A lone histidine sits in a loop at the edge of a largely helical, alanine-rich site on the regulatory protein Spx from Alphaproteobacteria. The binder modelled against this site is a nanobody. Every structure here, and every verdict on whether binding rises, falls or holds, is computed rather than measured.

Target sequence: MITVYGLKNCDTCRKAMKWLDEQGLRHQFIDVRKDGVEEADITRWIDAVGWETLLNKRGTTWRGLGDAVKESTNESTAAALMAAHPALIKRPVFEMNGRVVVGFRDEQRRLLEDG

Starting nanobody: QVQLQESGGGLVQAGGSLRLSCAASGRTDSIFLMGWFRQAPGTEREFVAAINWKSGSTYYADSVKGRFTISIDKAKNTVYLQMNSLKPEDTAVYYCAAFASTSEDGITPYWGQGTQVTVSS

The two are predicted to dock like this:
Amino acid sequence: MITVYGLKNCDTCRKAMKWLDEQGLRHQFIDVRKDGVEEADITRWIDAVGWETLLNKRGTTWRGLGDAVKESTNESTAAALMAAHPALIKRPVFEMNGRVVVGFRDEQRRLLEDG
Amino acid sequence: QVQLQESGGGLVQAGGSLRLSCAASGRTDSIFLMGWFRQAPGTEREFVAAINWKSGSTYYADSVKGRFTISIDKAKNTVYLQMNSLKPEDTAVYYCAAFASTSEDGITPYWGQGTQVTVSS
């Protein structure tokens, strides 16, 4: 069972869900805005992959932050910001058997197939 | 724009207490998170505490958990930091921060001018 965290209006999340269906991999979807994301979830993900891997730096959300915020960002700051503004969390996040996979590129697909 | 007015810093002996206040004014309707960062000489600015403006959920750096309490007064658009059991290591300039949504995924941080907290041994 793979749990997919993301947003239902996210193209990458929809592609991931379709791909998982095509692979016959059992999964469920959690919308981080509608269903919520708890501090414990974010902490678990940071512990598994690191805050730098989890932080979405590619969108306007990160680029709109000033230099002082970017320079002071660390594990604690990133966790607080992600909890308050889920757009700062990379999408999708996959969780299975205590493993966490972030993003949906070839590397992540191989990891998901190995199960 | 959002303007932040800080107060409450000063000199205190180790073990003492201070209460910082930060009042937000201007276009405050888009603020979703407020909190404090601090910076000691020769260090990077570090996170201290934050509070979610809508839910009231609080976040603390490990170094201040159990000693510092963040709270809000929504009617006054003011956030407070109660600092108890102060240590010399808490000596720093404390900056109020407000984080506002400016677009669907955009965030704009606003900062106060900072207030000095000095904890003597």

Numbering runs sequentially along each chain, not by an antibody scheme. Mutations are always in the binder, and each trial is compared with the parent sequence, the best design up to that point.

Ser55 in the binder's CDR2 has no steady contact with the target. Should we worry that Ser55Arg might harm binding?

Result: No, predicted binding stays about the same, and the parent sequence stands. The arginine only grazes target Val37, probably too lightly to matter.

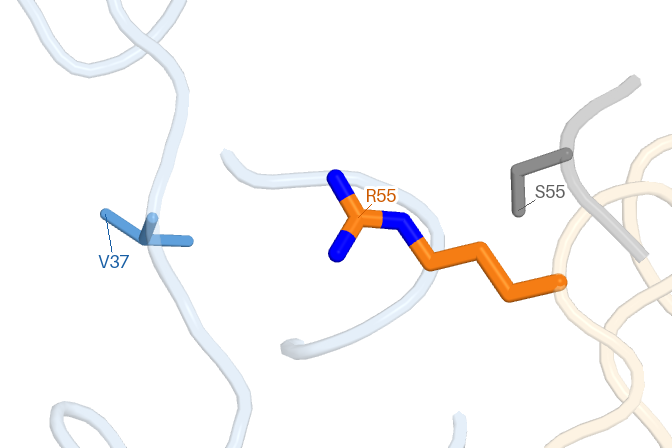
Ser55Arg near target Val37, with the old side chain gray, the new one orange and the target blue. Only one of the repeated predictions is pictured each time, with dashes for its possible hydrogen bonds; the text follows the consensus of the predictions, so the two can differ.

In CDR3, Phe99 rests against target Val69 and Leu81, while Ser103 has no steady partner. Is Phe99Ser/Ser103Arg better than the parent sequence, worse or the same?

Result: Worse, by prediction, and the pair is dropped. No reliable pose emerges. Losing an aromatic ring from a hydrophobic patch is a plausible cause, but the two mutations are not separated.

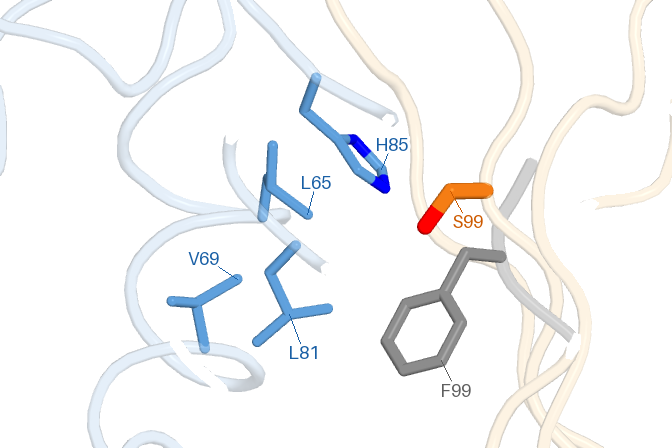
Phe99Ser with target Leu65, Val69, Leu81 and His85.

Leu33 in CDR1 lightly brushes target Ala80, Leu81 and Ala84. Would Leu33Met be worth keeping?

Result: No, computed binding declines. The nanobody cannot be placed with confidence, so there are no contacts to explain the loss.

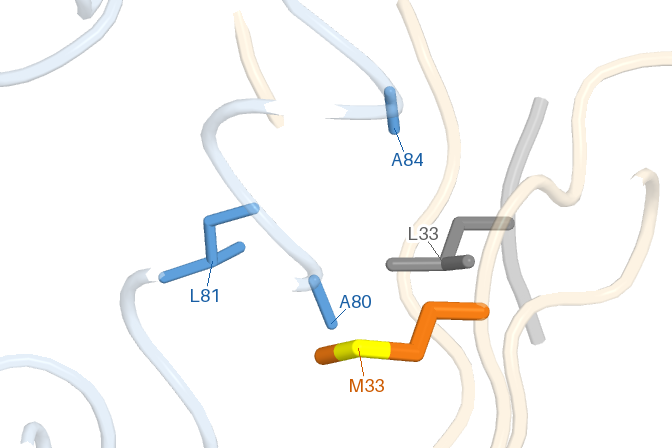
Leu33Met with target Ala80, Leu81 and Ala84.

Asp105 in CDR3 forms a salt bridge with target Arg33 and backbone hydrogen bonds with target Thr61. Is there reason to fear that Asp105Glu weakens binding?

Result: No, it seems to leave modelled binding alone, and Asp105 stays. Glutamate keeps the salt bridge and some bonding to Thr61, suggesting that either acid can reach these partners.

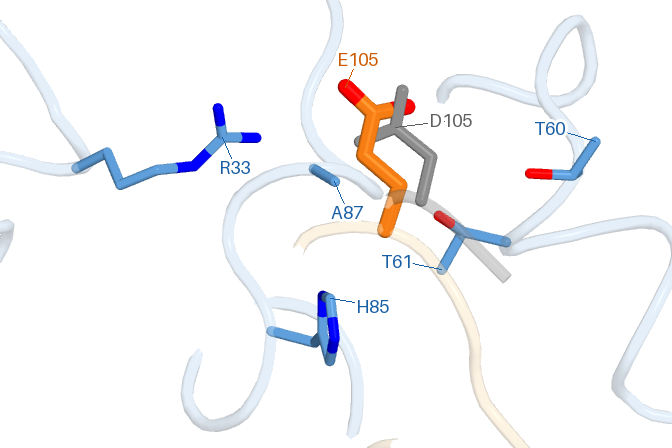
Asp105Glu with target Arg33, Thr60, Thr61, His85 and Ala87.

Pro109 in CDR3 just reaches target Gly64, Gly66 and Val69. Does Pro109Ile make binding better, worse or no different?

Result: Better, in the prediction, and it joins the parent sequence. Isoleucine settles against target Ala68 and Val69. The pose shifts, bringing binder Phe32 onto target Ala80 and Leu81, so the gain may reflect the new seating as much as the new side chain.

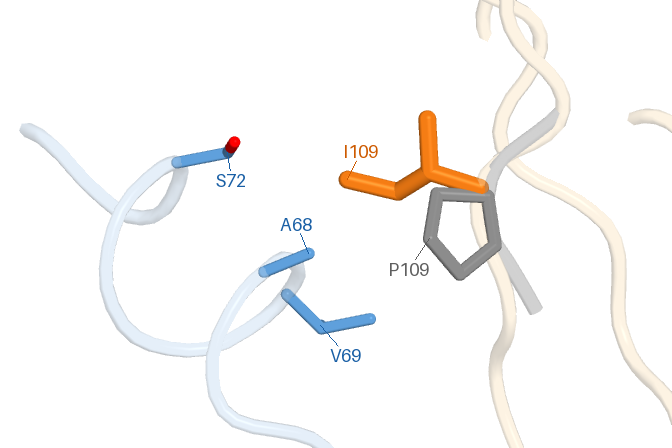
Pro109Ile with target Ala68, Val69 and Ser72, the old binder laid onto the new pose.

Tyr59 in CDR2 hydrogen-bonds to target Glu39 and leans on target Ser76. Does Tyr59Trp deserve a place in the design?

Result: No, predicted binding falls. Tryptophan lies against target Glu39, Ser76 and Ala80, but the hydrogen bond goes and binder Phe32 and Leu33 lose contacts. The larger ring may unsettle its surroundings.

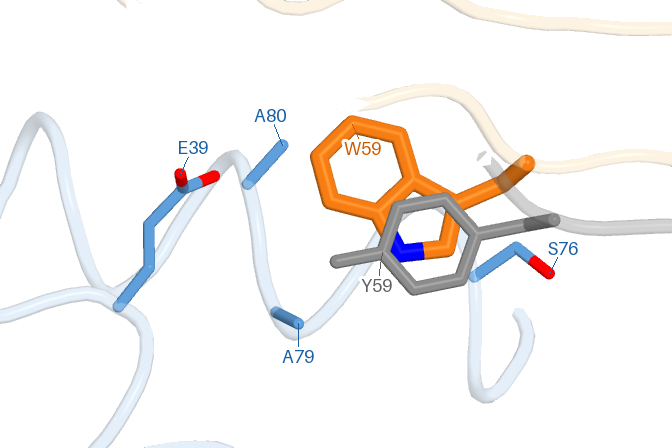
Tyr59Trp with target Glu39, Ser76, Ala79 and Ala80.

Gly106 in CDR3 makes only glancing contact with target His85. Should we be concerned about Gly106Thr?

Result: Yes, binding is predicted to worsen greatly, so glycine stays. Threonine still only skims His85, while binder Phe32 loses that histidine and binder Asp105 loses its salt bridge. The loop may need glycine's small size or backbone freedom.

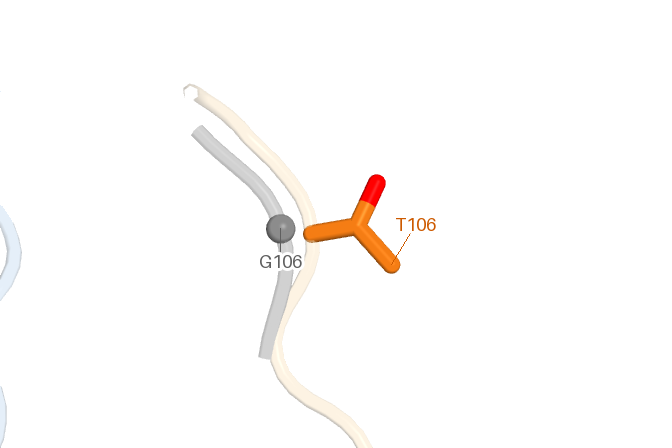
Gly106Thr, with no target residue close enough to be drawn.

Binder Tyr59 contacts target Glu39 and Ser76, and Ser101 in CDR3 hydrogen-bonds to target His85. How does Tyr59Arg/Ser101Gly compare with the parent sequence?

Result: Far worse, as computed, and neither mutation is kept. The model finds no dependable pose. Both hydrogen-bonding side chains are replaced, which may matter, but neither mutation can be singled out.

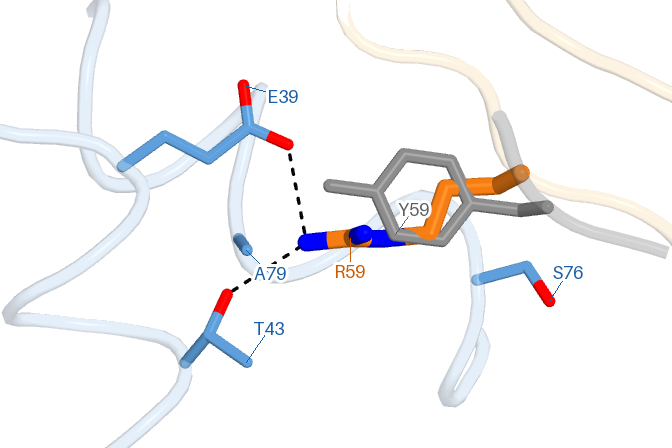
Tyr59Arg with target Glu39, Thr43, Ser76 and Ala79.

Phe32 in CDR1 covers target Ala80, Leu81, Ala84 and His85. Glu104 in CDR3 has a salt bridge to target Arg33 and a backbone hydrogen bond to His85. Would Phe32Ile/Glu104Trp be worth adopting?

Result: Yes, predicted binding improves, and both are carried forward. In a shifted pose, Ile32 retains Ala84 and His85. Trp104 keeps the backbone bond and spreads over target Val32, Arg33, Pro86 and Ala87. Burying this mostly nonpolar patch may outweigh the lost salt bridge, though this trial cannot divide the credit.

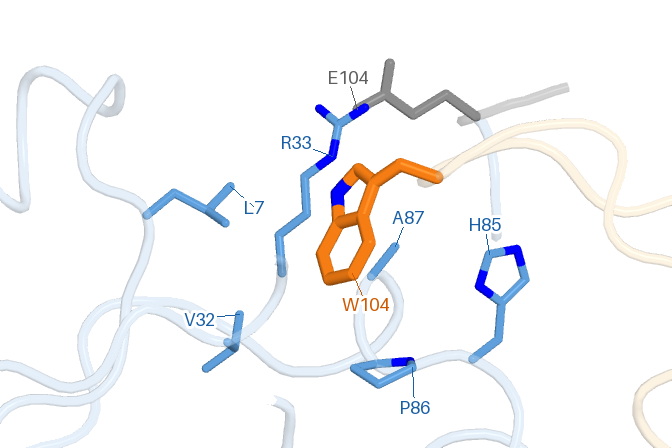
Glu104Trp with target Leu7, Val32, Arg33, His85, Pro86 and Ala87, the old binder laid onto the new pose.

Binder Ile109 now touches target Leu65 and Val69. Should we worry about reverting it with Ile109Pro?

Result: No, binding is expected to strengthen, and proline returns to the parent sequence. It rests on Leu65 alone, while binder Leu33 gains target Leu81 and binder Phe47 regains target Ser76. The preference at position 109 appears to depend on the pose and the other mutations present.

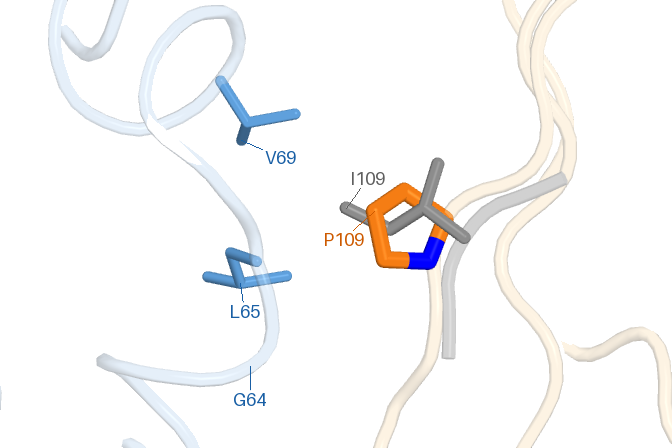
Ile109Pro with target Gly64, Leu65 and Val69.

Binder Tyr59 now lies over target Ala79 and Ala80 and hydrogen-bonds to target Glu39. Is Tyr59Asn better, worse or the same?

Result: Far worse in the model, so tyrosine remains. The pose shifts, and asparagine bonds instead to target Asn74 and the backbone of target Ser72. Binder Ile32 and Leu33 lose contacts, suggesting that the tyrosine helps hold the nanobody in position.

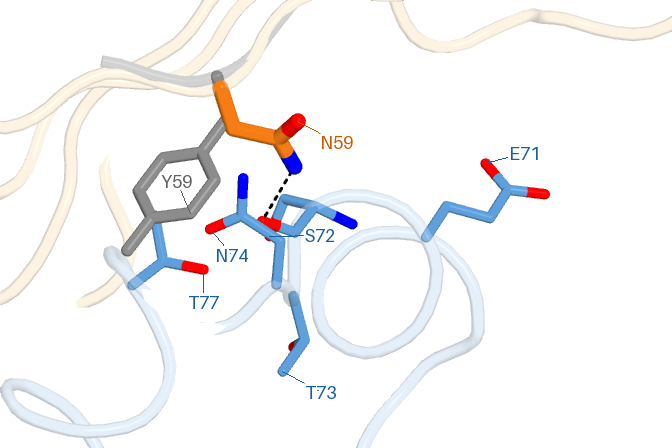
Tyr59Asn with target Glu71, Ser72, Thr73, Asn74 and Thr77, the old binder laid onto the new pose.

Ala50 in CDR2 scarcely reaches target Ala80. Would Ala50Leu be worth keeping?

Result: Yes, computed binding improves, and it enters the parent sequence. Leucine meets target Thr77 and Ala80, probably filling space that alanine leaves empty. The binder's framework Phe47 gains a backbone hydrogen bond to target Ser72, although binder Tyr59 loses its bond to target Glu39.

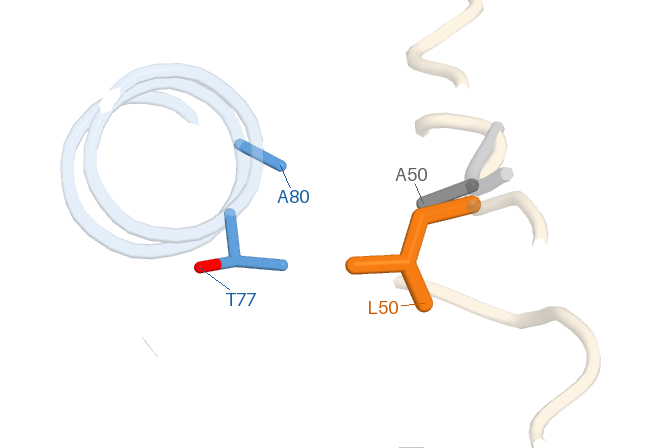
Ala50Leu with target Thr77 and Ala80.

Binder Leu50 spans target Thr77 and Ala80. Is Leu50Ile a cause for concern?

Result: Yes, predicted binding drops sharply, and leucine is retained. Isoleucine reaches only Ala80, and the bond from binder Phe47 to target Ser72 disappears. The two side chains are isomers, so shape is the likely issue: isoleucine branches nearer the backbone and, like alanine, misses Thr77.

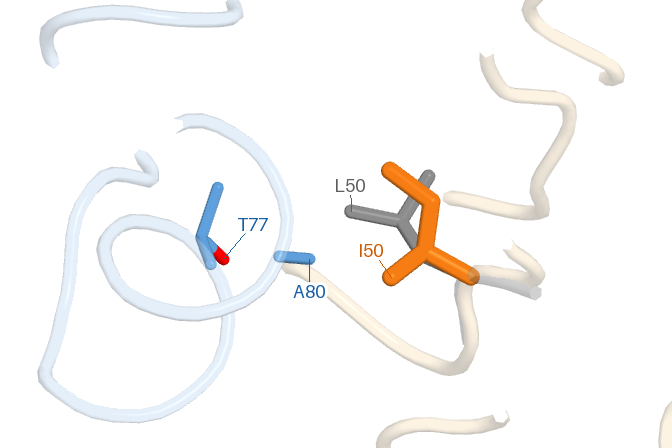
Leu50Ile with target Thr77 and Ala80.

Binder Trp104 nestles among target Leu7, Val32, Arg33, Pro86 and Ala87, with a backbone hydrogen bond to target His85. Does Trp104Gln fare better, worse or the same?

Result: Worse, by prediction, and tryptophan stays. Glutamine touches only Arg33. Binder Asp105 recovers its salt bridge to that arginine, but this apparently cannot replace the broad nonpolar contact of the indole ring.

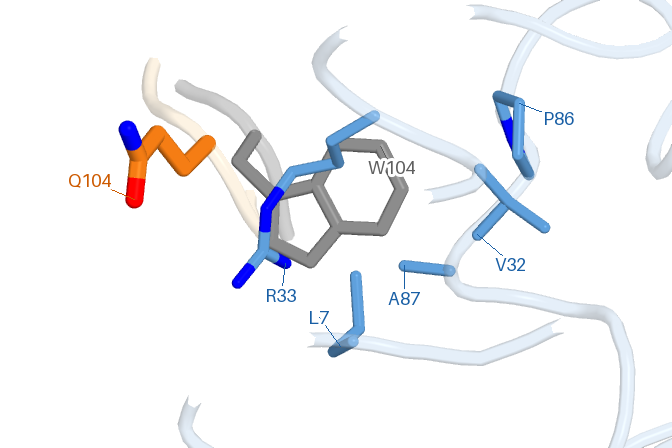
Trp104Gln with target Leu7, Val32, Arg33, Pro86 and Ala87.

Binder Phe99 sits against target Leu65, Val69 and Leu81, and binder Gly106 has a backbone hydrogen bond to target His85. Should Phe99Tyr/Gly106Ile be carried forward?

Result: No, modelled binding declines steeply. Both positions keep their partners, so their own contacts do not explain it, though binder Phe47 loses its bond to target Ser72. Strain from a branched residue at 106 would echo Gly106Thr, but a hydroxyl in a hydrophobic patch could also be costly.

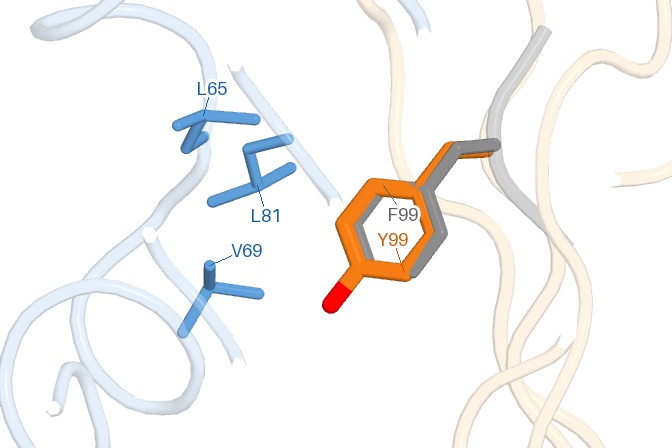
Phe99Tyr with target Leu65, Val69 and Leu81.

Binder Trp104 covers the patch around target Val32 and Pro86, and both it and Gly106 make backbone bonds to target His85. Should we worry about Trp104Glu/Gly106Glu?

Result: Yes, binding is predicted to worsen, and the pair is set aside. Glu106 keeps its backbone bond, while Glu104 and binder Asp105 both form salt bridges with target Arg33. Charge pairing again seems a poor substitute for the ring, though losing glycine may contribute.

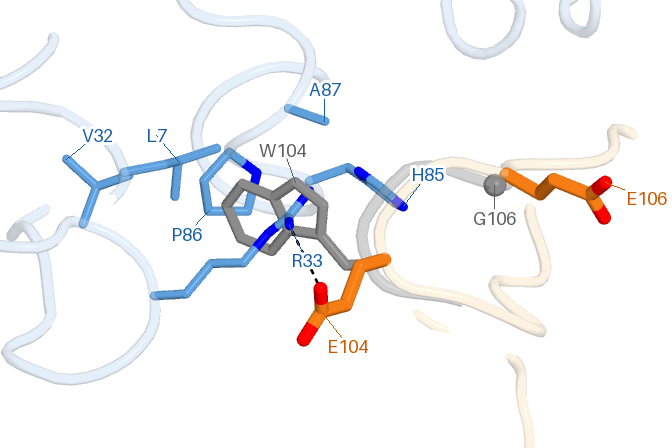
Trp104Glu/Gly106Glu with target Leu7, Val32, Arg33, His85, Pro86 and Ala87.

In CDR2, Asn52 brushes target Glu39, Ala83 and Ala84, and Ser55 now hydrogen-bonds to that glutamate. Is Asn52Ser/Ser55Ile better than the parent sequence, worse or the same?

Result: Worse, as computed, so neither is adopted. Ser52 has no steady contact, and Ile55 merely grazes Glu39. Trading a hydroxyl for a hydrocarbon beside a charged group may be the cost, but the mutations are not tested apart.

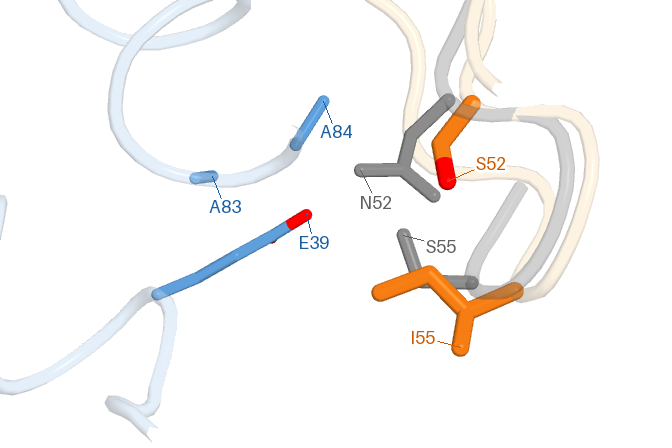
Asn52Ser/Ser55Ile with target Glu39, Ala83 and Ala84.

Binder Tyr59 rests on target Ala79 and Ala80, while binder Ser103 skims target His85. Would Tyr59Val/Ser103Arg be worth keeping?

Result: No, predicted binding is far weaker. Valine touches target Ser76 and Ala80, arginine finds no steady partner, and binder Phe37 and Phe47 lose contact with target Ser72. Removing the tyrosine is a plausible cause, given the other trials at 59, but Ser103Arg may share the blame.

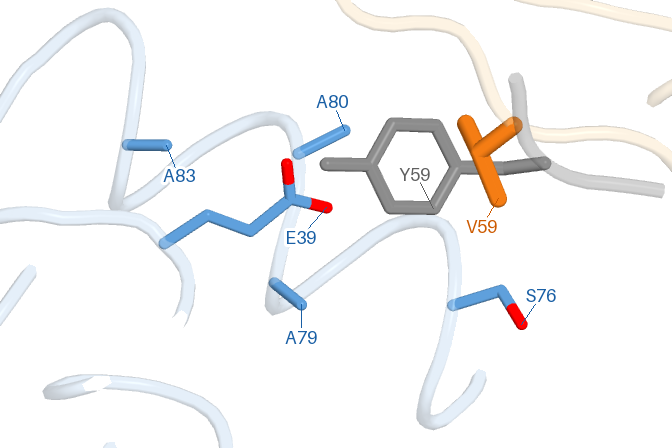
Tyr59Val with target Glu39, Ser76, Ala79, Ala80 and Ala83.

Binder Asn52 lightly touches target Glu39, Ala83 and Ala84, and binder Pro109 leans on target Leu65. Is there reason to worry about Asn52Ile/Pro109Gly?

Result: Yes, binding is expected to be far worse, and the parent sequence stands. Isoleucine presses on Ala83, but glycine leaves Leu65 and only brushes target Gly64. The framework contacts of Phe37 and Phe47 with target Ser72 go again. A looser CDR3 could be responsible, as could the new bulk in CDR2.

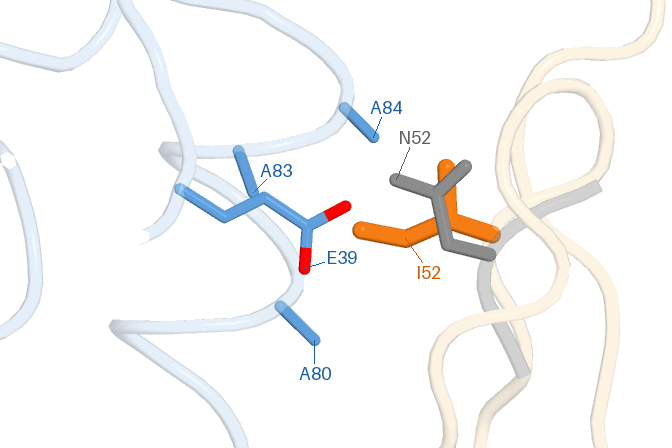
Asn52Ile with target Glu39, Ala80, Ala83 and Ala84.

The best design overall carries Phe32Ile/Ala50Leu/Glu104Trp. It is predicted to bind far better than the starting nanobody, and its interface is modelled with confidence.

Final nanobody: QVQLQESGGGLVQAGGSLRLSCAASGRTDSIILMGWFRQAPGTEREFVALINWKSGSTYYADSVKGRFTISIDKAKNTVYLQMNSLKPEDTAVYYCAAFASTSWDGITPYWGQGTQVTVSS

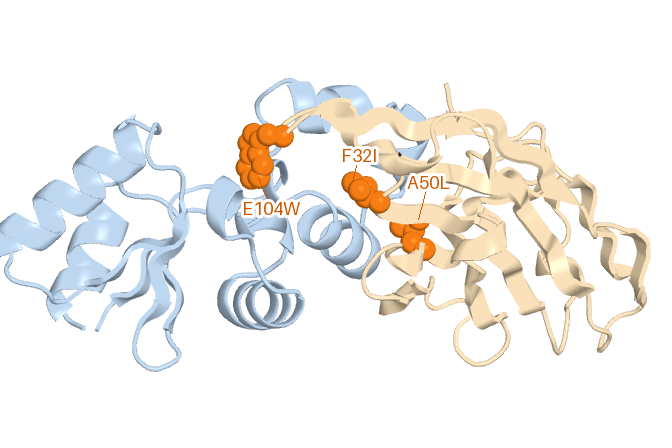
The whole final complex, with the target pale blue, the binder pale orange and the side chains that differ from the start as orange spheres.

For this target, the predictions favor well-fitted hydrophobic side chains supported by backbone hydrogen bonds. In CDR3, that means tryptophan at 104 over target Leu7, Val32, Arg33, Pro86 and Ala87, and glycine at 106 beside target His85. Nonpolar Phe99, Ile107 and Pro109 of the binder gather around target Leu65, although the choice at 109 depends on context.

Along the target helix from Ser76 to Ala84, the favored binder residues are leucine at 50 and tyrosine at 59, alongside aliphatic Ile32 and Leu33; the separate value of Ile32 is untested. Small, polar Ser55 and Ser57 of the binder bond to target Glu39, and framework Phe37, Arg45, Phe47 and Trp111 cover the target's stretch from Ala68 to Thr77.

The predictions argue against exchanging the ring at 104 for a polar side chain, putting a branched residue at 106 or replacing Tyr59. They also disfavor the seemingly mild Leu50Ile and Leu33Met, which suggests that a side chain must match this surface in shape as well as in hydrophobicity.